# A nanobody against a bacterial acyl carrier protein

## The starting design and its footprint

The starting design was a nanobody (VHH) of 119 residues, modelled on the C-terminal helix and neighbouring loops of a bacterial acyl carrier protein.

Target sequence: MTALLQEVTLLFREVFNDDELTLHAGTRAADVQGWDSLMHLNLIVALEKRFAIKFTTSEISRLKEDDQNIGTLVALIAAKKGSTR

Starting nanobody: QVQLVESGGGLVQAGGTLKLSCAASGSISKIAAMAWYRQAPGKQRELVASITDTGLIQYADSVKGRFTISKDNAENTLYLRMNSLKPEDTAVYYCKAVIQRGDLFNDYWGQGTQVTVSS

Folding the sequences together gives this model.
Amino acid sequence: MTALLQEVTLLFREVFNDDELTLHAGTRAADVQGWDSLMHLNLIVALEKRFAIKFTTSEISRLKEDDQNIGTLVALIAAKKGSTR
Amino acid sequence: QVQLVESGGGLVQAGGTLKLSCAASGSISKIAAMAWYRQAPGKQRELVASITDTGLIQYADSVKGRFTISKDNAENTLYLRMNSLKPEDTAVYYCKAVIQRGDLFNDYWGQGTQVTVSS
């Protein structure tokens, strides 16, 4: 069983093309080199596909804000997983 | 180690209102998110609403404008106010909590509370 944070990290590595990328719950968007507006949208699409979830427009815009971090993203994914369609 | 107890379900006529509560207790490090799900007879469990510790809220399209999710952080209690109830809202409603300890995230579920909406 892979912890959800580790699954998210693997997806980030794929999207950012960086096999050495590491994440922890406190990591913020500003801490990740290359996380610009285009990369943000690519990441959202990849997350939605990987986890079979949908993010709202508000969630998409707020996830890069300075009061948000990887822990917020992981918790949001975890809260949304569990629907069976 | 974490217990979630739902309450507030029952029988109500269409157009009515119910307020569900979900109290979290036990070894709680941090509640990173909470959610309401529902499962009607013969159907798959679906997300109704979710809220994160930073205030990010989502609703299923079928309940937008009728249901309101909120929580009391001091009491570790999640609420769902359900207005304008329809027979299609009939289901067992489940509370979910995402508990965070450092970089680990674990899900916990309540036992469910029945909501029945008569026409």
């Amino acid at each position: 069983m892979t912890a959800l944070l580790q699954e998210v990290t693997l997806l980030f590595r794929e999207v950012f093309n960086d096999d050495e990328l590491t994440l922890h719950a406190g990591t913020r968007a500003a801490d990740v080199q290359g996380w610009d507006s285009l990369m943000h949208l690519n990441l959202i699409v990849a997350l939605e596909k990987r986890f079979a979830i949908k993010f709202t427009t508000s969630e998409i815009s707020r996830l890069k804000e300075d009061d948000q971090n990887i822990g917020t993203l992981v918790a949001l994914i975890a809260a949304k997983k569990g629907s069976t369609r | 180690q974490v217990q979630l107890v739902e309450s507030g379900g029952g029988l109500v006529q269409a157009g009515g209102t119910l307020k569900l509560s979900c109290a979290a207790s036990g070894s709680i490090s941090k509640i990173a998110a909470m959610a309401w799900y529902r499962q009607a007879p013969g159907k798959q469990r679906e997300l109704v609403a979710s809220i994160t510790d930073t205030g990010l809220i989502q609703y299923a399209d079928s309940v937008k404008g009728r249901f309101t999710i909120s929580k009391d952080n001091a009491e570790n209690t999640l609420y769902l106010r359900m207005n304008s109830l329809k027979p299609e809202d009939t289901a067992v409603y489940y509370c979910k909590a995402v508990i965070q300890r450092g970089d680990l995230f674990n899900d916990y579920w309540g036992q469910g509370t029945q909501v029945t909406v008569s026409s």

Numbering runs sequentially along each chain, not by an antibody scheme. All structures, and all verdicts on whether a change helped, hurt or preserved binding, came from computation rather than measurement.

Ala33 of CDR1, Thr52 of CDR2, and Val98 and Phe105 of CDR3 lay along the target helix spanning Gly71 to Lys80. Elsewhere, CDR2 reached the target's Thr56, Glu59, Arg62 and Gln68, and CDR3 its Leu5, His24 and Ala25. Framework residues met the end of the helix and the tail beyond it. This design was the first reference, the best design so far, on which each mutant was built and against which it was judged.

## The CDR2 and CDR3 loops

Introducing I57L in CDR2 left predicted binding steady. The binder's Ile57 had only grazed the target's Glu59, and leucine grazed Thr56 and Glu59. Exchanging similar side chains at the rim probably mattered little, and the reference kept isoleucine.

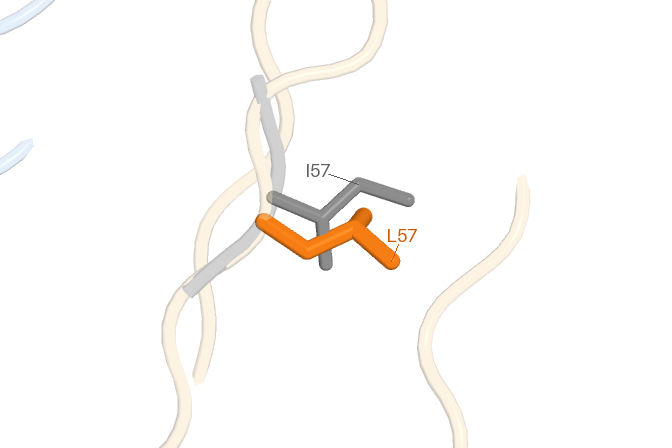
The I57L site, with no target residue near enough to draw; in close-ups the old side chain is gray, the new one orange and target residues blue. Throughout, dashed lines are the polar contacts of just the one model drawn; the description keeps to bonds found in a majority of the models.

Mutant G102V, in CDR3, had greatly diminished predicted binding. Glycine had just brushed the target's Ala25, and the mutant could not be placed reliably. So slight a contact does not explain the loss, though the loop may need a backbone shape that glycine allows and branched valine resists.

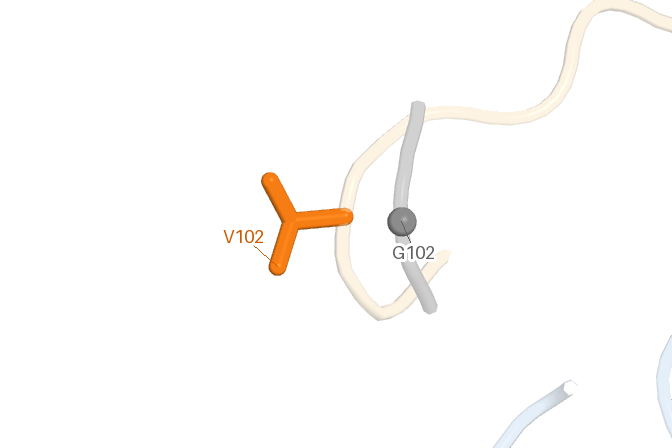
G102V overlaid on the reference pose, with no target residue near enough to draw.

For the Q58L variant, predicted binding strength shrank sharply. In CDR2, Gln58 had rested on the target's Thr56 and hydrogen-bonded to Lys80, whereas leucine gave no dependable complex. A branched hydrocarbon may sit badly among these polar groups.

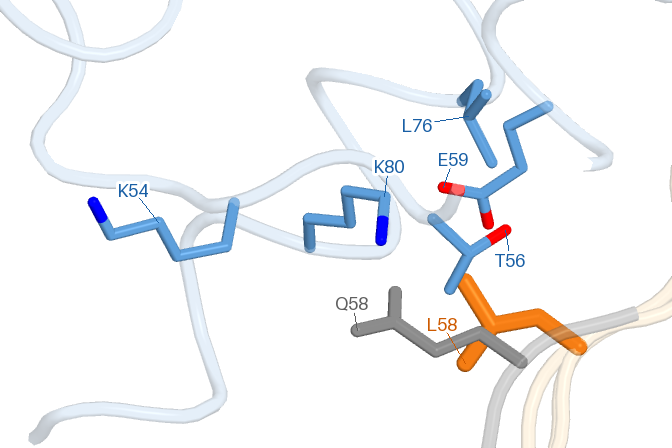
Q58L beside target Lys54, Thr56, Glu59, Leu76 and Lys80.

Against the target, the L56F and V98K variant was predicted to perform far worse than the reference. Leu56 had lain against the target's Glu59 and Arg62, and Val98 against its Ala75, Ala78 and Ala79. No convincing arrangement emerged. Lysine seems ill suited to that nonpolar patch, but the larger ring at 56 may also have contributed.

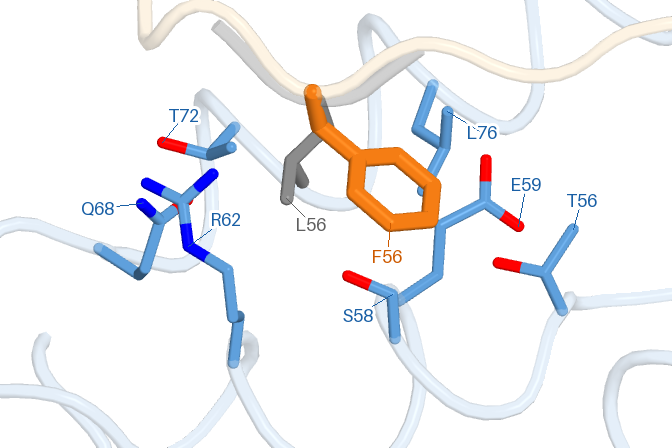
L56F overlaid on the reference pose, near target Glu59, Arg62, Gln68 and Leu76.

Combining G55Q with K96W gave much looser predicted binding, with no settled placement. Gly55 in CDR2 had skimmed the target's Arg62, while Lys96 in CDR3 had hydrogen-bonded to the backbone of its Ala78. Lysine suits the exposed carbonyls at a helix end, but both changes added bulk and either could have been responsible.

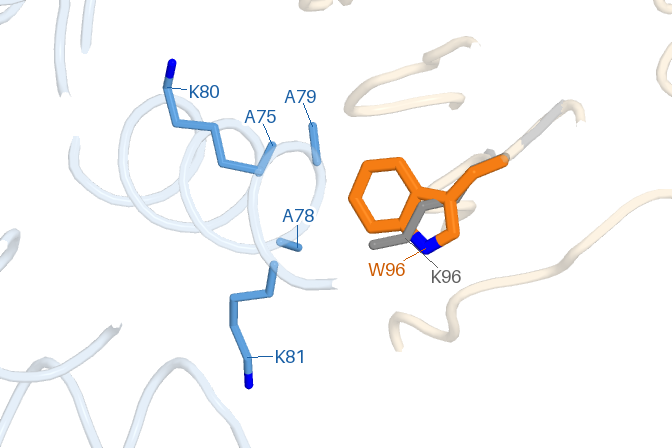
K96W overlaid on the reference pose, near target Ala75 and Ala78 to Lys81.

## Around the C-terminal helix

Mutant D53S with D107E showed enhanced predicted binding and became the reference. Position 53 in CDR2 had no lasting target contact with either residue. In CDR3, Asp107 had hardly reached the target's Ala78, whereas Glu107 packed against it and formed a salt bridge with Lys81. The binder's Arg45 also gained a hydrogen bond to the target's Gly82 backbone. Glutamate's extra methylene plausibly brought the charge within reach, although neither change was tried alone.

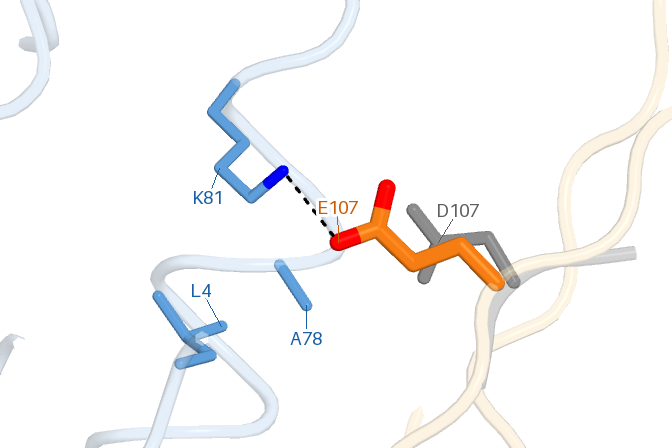
D107E beside target Leu4, Ala78 and Lys81.

For the Q58Y and F105L variant, predicted binding fell steeply. Tyr58 still met the target's Thr56 but made no hydrogen bond to Lys80. Phe105 had covered the target's Ala25, Gly71, Val74 and Ala75, and leucine reached only the last two. The binder's Leu104 picked up target Thr2, but Tyr37 lost its bond to the Lys80 backbone and Val98 slipped off Ala79. The helix appeared less well covered, though the two changes could not be separated.

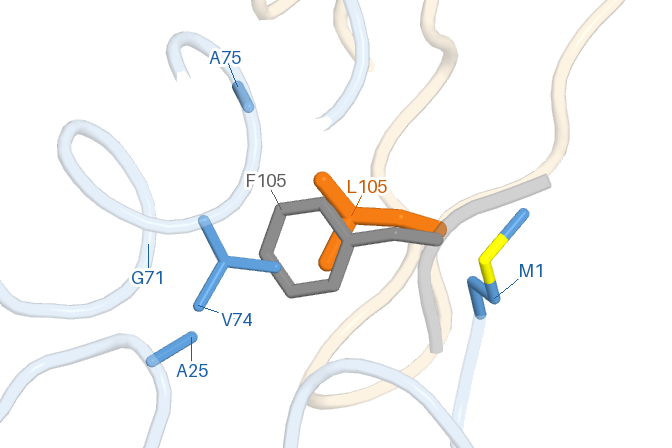
F105L beside target Met1, Ala25, Gly71, Val74 and Ala75.

The K96R and F105L variant was predicted to perform far below the reference. Without a reliable complex, it was unclear whether arginine could keep lysine's bond to the target's Ala78 backbone. Arginine preserves the charge in a broader group, but its effect was confounded with removal of the ring at 105.

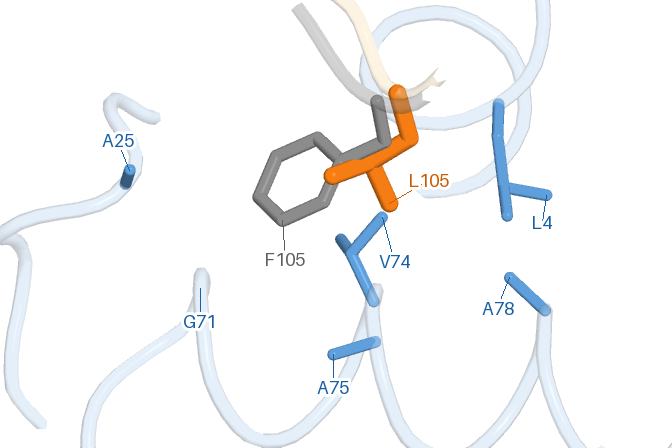
F105L overlaid on the reference pose, near target Ala25, Gly71, Val74 and Ala75.

Introducing A32S and E107Y loosened predicted binding greatly and left the placement uncertain. Ala32 in CDR1 had been in only faint contact with the target's Ala75, while Glu107 had paired with its Lys81. Neutral tyrosine cannot form that salt bridge, a likely cost, though serine's share was unknown.

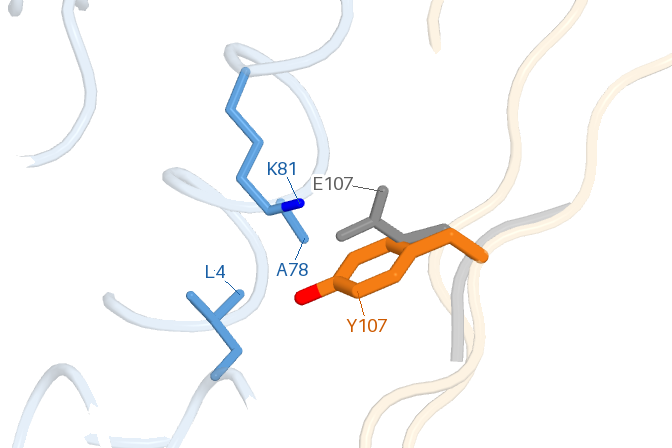
E107Y overlaid on the reference pose, near target Leu4, Ala78 and Lys81.

Mutant T52F with D103S had severely diminished predicted binding and no trustworthy fit. Thr52 had sat against the target's Leu76. Asp103 had leaned on its Leu5 and His24, hydrogen-bonding to His24 and the Ala25 backbone. Phenylalanine may have crowded the helix, or serine may have been too short to keep those bonds.

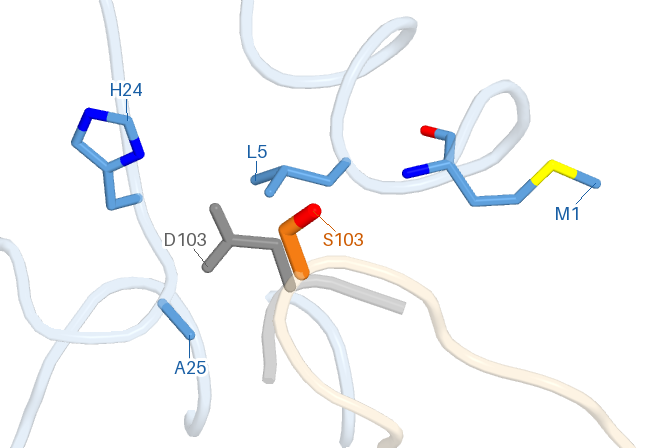
D103S overlaid on the reference pose, near target Met1, Leu5, His24 and Ala25.

For the D103E and E107R variant, predicted binding shrank drastically, and no clear complex formed. The longer acid at 103 could have overshot the target's His24 and Ala25, while arginine put a positive charge where glutamate had paired with Lys81. Repulsion was a plausible cause, but was not isolated.

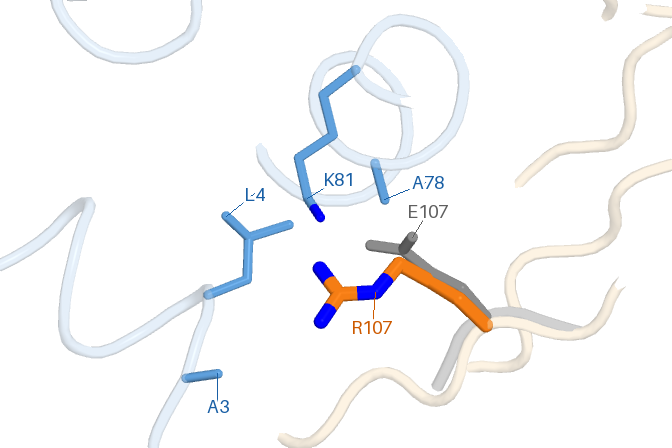
E107R overlaid on the reference pose, near target Ala3, Leu4, Ala78 and Lys81.

On its own, F105L was predicted to perform far worse than the reference, with no reliable placement. The small side chains of the target's Ala25 and Ala75, together with Gly71, offer a shallow surface that a flat ring probably covers better than leucine. This change alone could account for the losses in both earlier pairs containing it, leaving Q58Y and K96R unresolved.

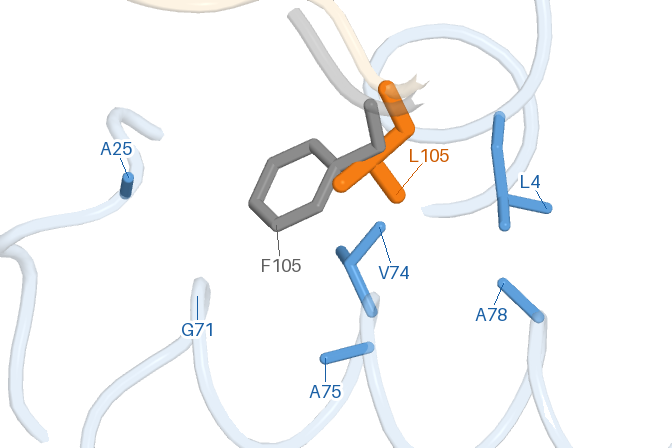
F105L overlaid on the reference pose, near target Ala25, Gly71, Val74, Ala75 and Ala78.

## The CDR2 edge and the CDR3 flank

Introducing Q58G gave tighter predicted binding, and this mutant became the reference, retaining D53S and D107E. Glycine gave up the hydrogen bond to the target's Lys80 and only brushed Thr56 and Glu59. The binder's Leu56 gained contact with target Leu63, while Gln44 and Arg45 lost contacts with the tail at Thr84 and Arg85. The Lys80 bond was evidently dispensable. Removing the side chain may have let CDR2 settle closer, which would also fit the poor result with leucine here.

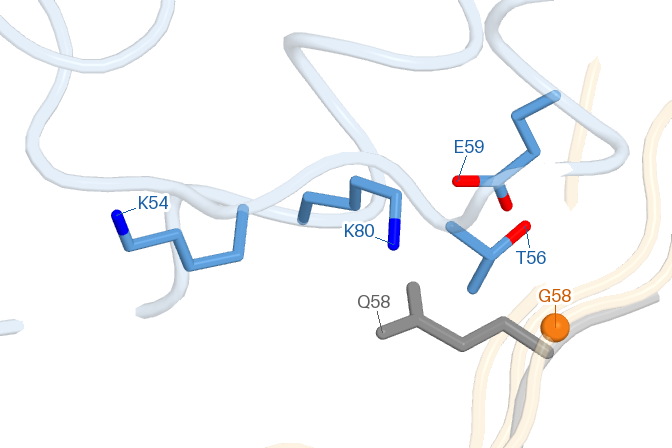
Q58G beside target Lys54, Thr56, Glu59 and Lys80.

Mutant E107Y showed strongly diminished predicted binding. Tyrosine kept contact with the target's Ala78 and added Thr84 and Arg85, but the Lys81 salt bridge disappeared. The binder's Tyr37 switched a hydrogen bond from the Gly82 backbone to that of Lys81, and Trp109 left Gly82. In CDR2, Thr54's packing moved from target Gln68 to Thr72, and the Gly55 backbone bonded to Arg62. These new contacts apparently could not replace the charge pair.

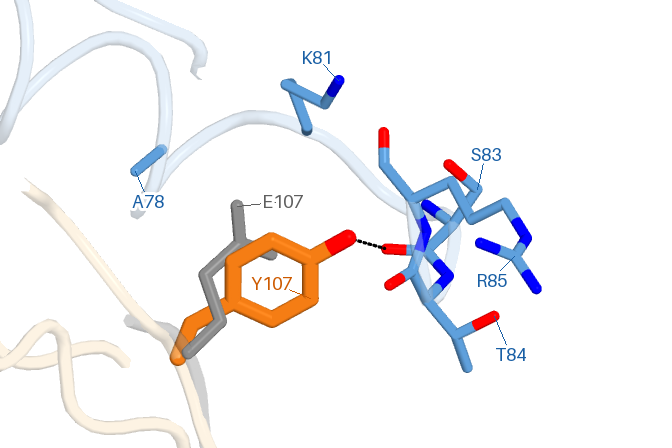
E107Y beside target Ala78, Lys81, Ser83, Thr84 and Arg85.

For the L56W and F105Y variant, predicted binding dropped a long way. Leu56 had packed against the target's Arg62 and Leu63, whereas tryptophan lay on its Ser58, Glu59 and Arg62. Tyr105 kept the ring's helix contacts and added a hydrogen bond to the Gly71 backbone. However, the binder's Thr54 lost both its bond and its packing with target Gln68, and Val98 lost Ala75. Either larger side chain could have displaced these neighbours.

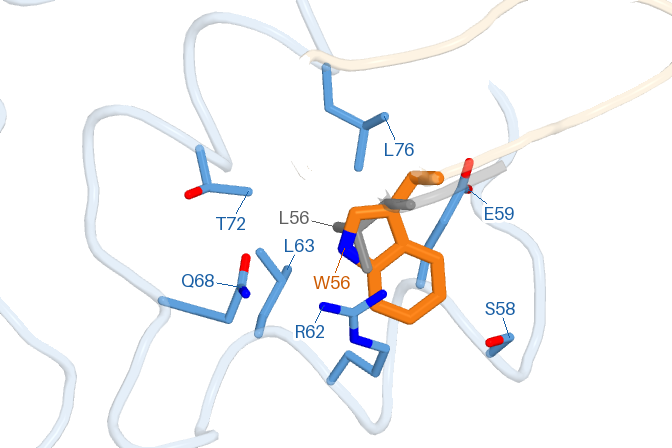
L56W beside target Ser58, Glu59, Arg62, Leu63 and Gln68.

The T52I and F105S variant was predicted to fare far worse than the reference and could not be positioned convincingly. Serine removed the ring covering the target's Gly71, Val74 and Ala75, a probable cause given the leucine result. Isoleucine added nonpolar bulk beside its Leu76, with an effect that remained unknown.

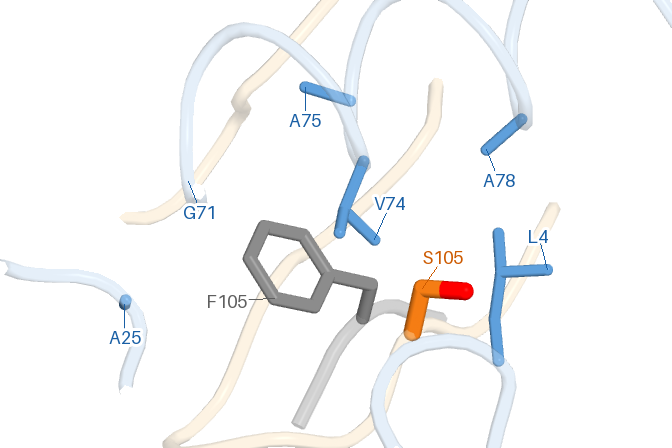
F105S overlaid on the reference pose, near target Ala25, Gly71, Val74, Ala75 and Ala78.

## The interface as a whole

The best design carried D53S, Q58G and D107E. It was predicted to bind far better than the starting design, and its interface was modelled with confidence.

Final nanobody: QVQLVESGGGLVQAGGTLKLSCAASGSISKIAAMAWYRQAPGKQRELVASITSTGLIGYADSVKGRFTISKDNAENTLYLRMNSLKPEDTAVYYCKAVIQRGDLFNEYWGQGTQVTVSS

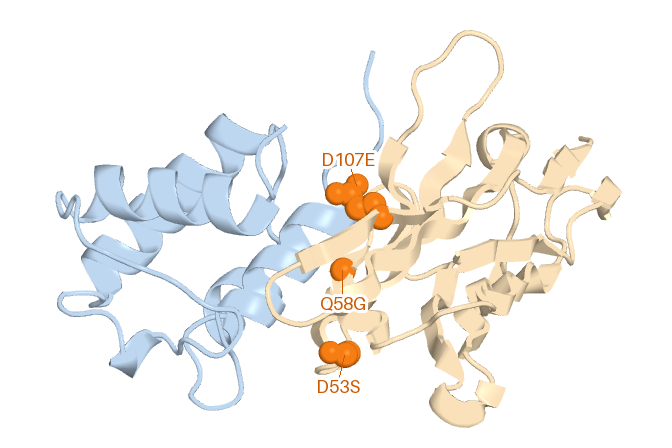
The final complex, with the target pale blue, the binder pale orange and side chains that differ from the start as orange spheres.

The predictions favored close nonpolar cover of the target's C-terminal helix, with polar anchors around it. Single changes gave the clearest support: phenylalanine at binder position 105 over target Gly71, Val74 and Ala75, glutamate at 107 facing Lys81, and glycine at 58 and 102.

The remaining contacts were retained without being tested singly. The binder's compact Ala33, Thr52 and Val98 fitted against the helix, and Leu56 against target Arg62 and Leu63. Tyr37 and Lys96 hydrogen-bonded to the backbone at the helix end, where Leu47 and Trp109 added packing. Thr54 bonded to target Gln68, and Asp103 to His24 and Ala25.

The predictions argued against shrinking the ring at 105, removing the negative charge at 107, or placing branched hydrocarbons at 58 or 102. Large aromatics at 52, 56 or 96 and lysine at 98 also warranted caution, though they appeared only in paired changes.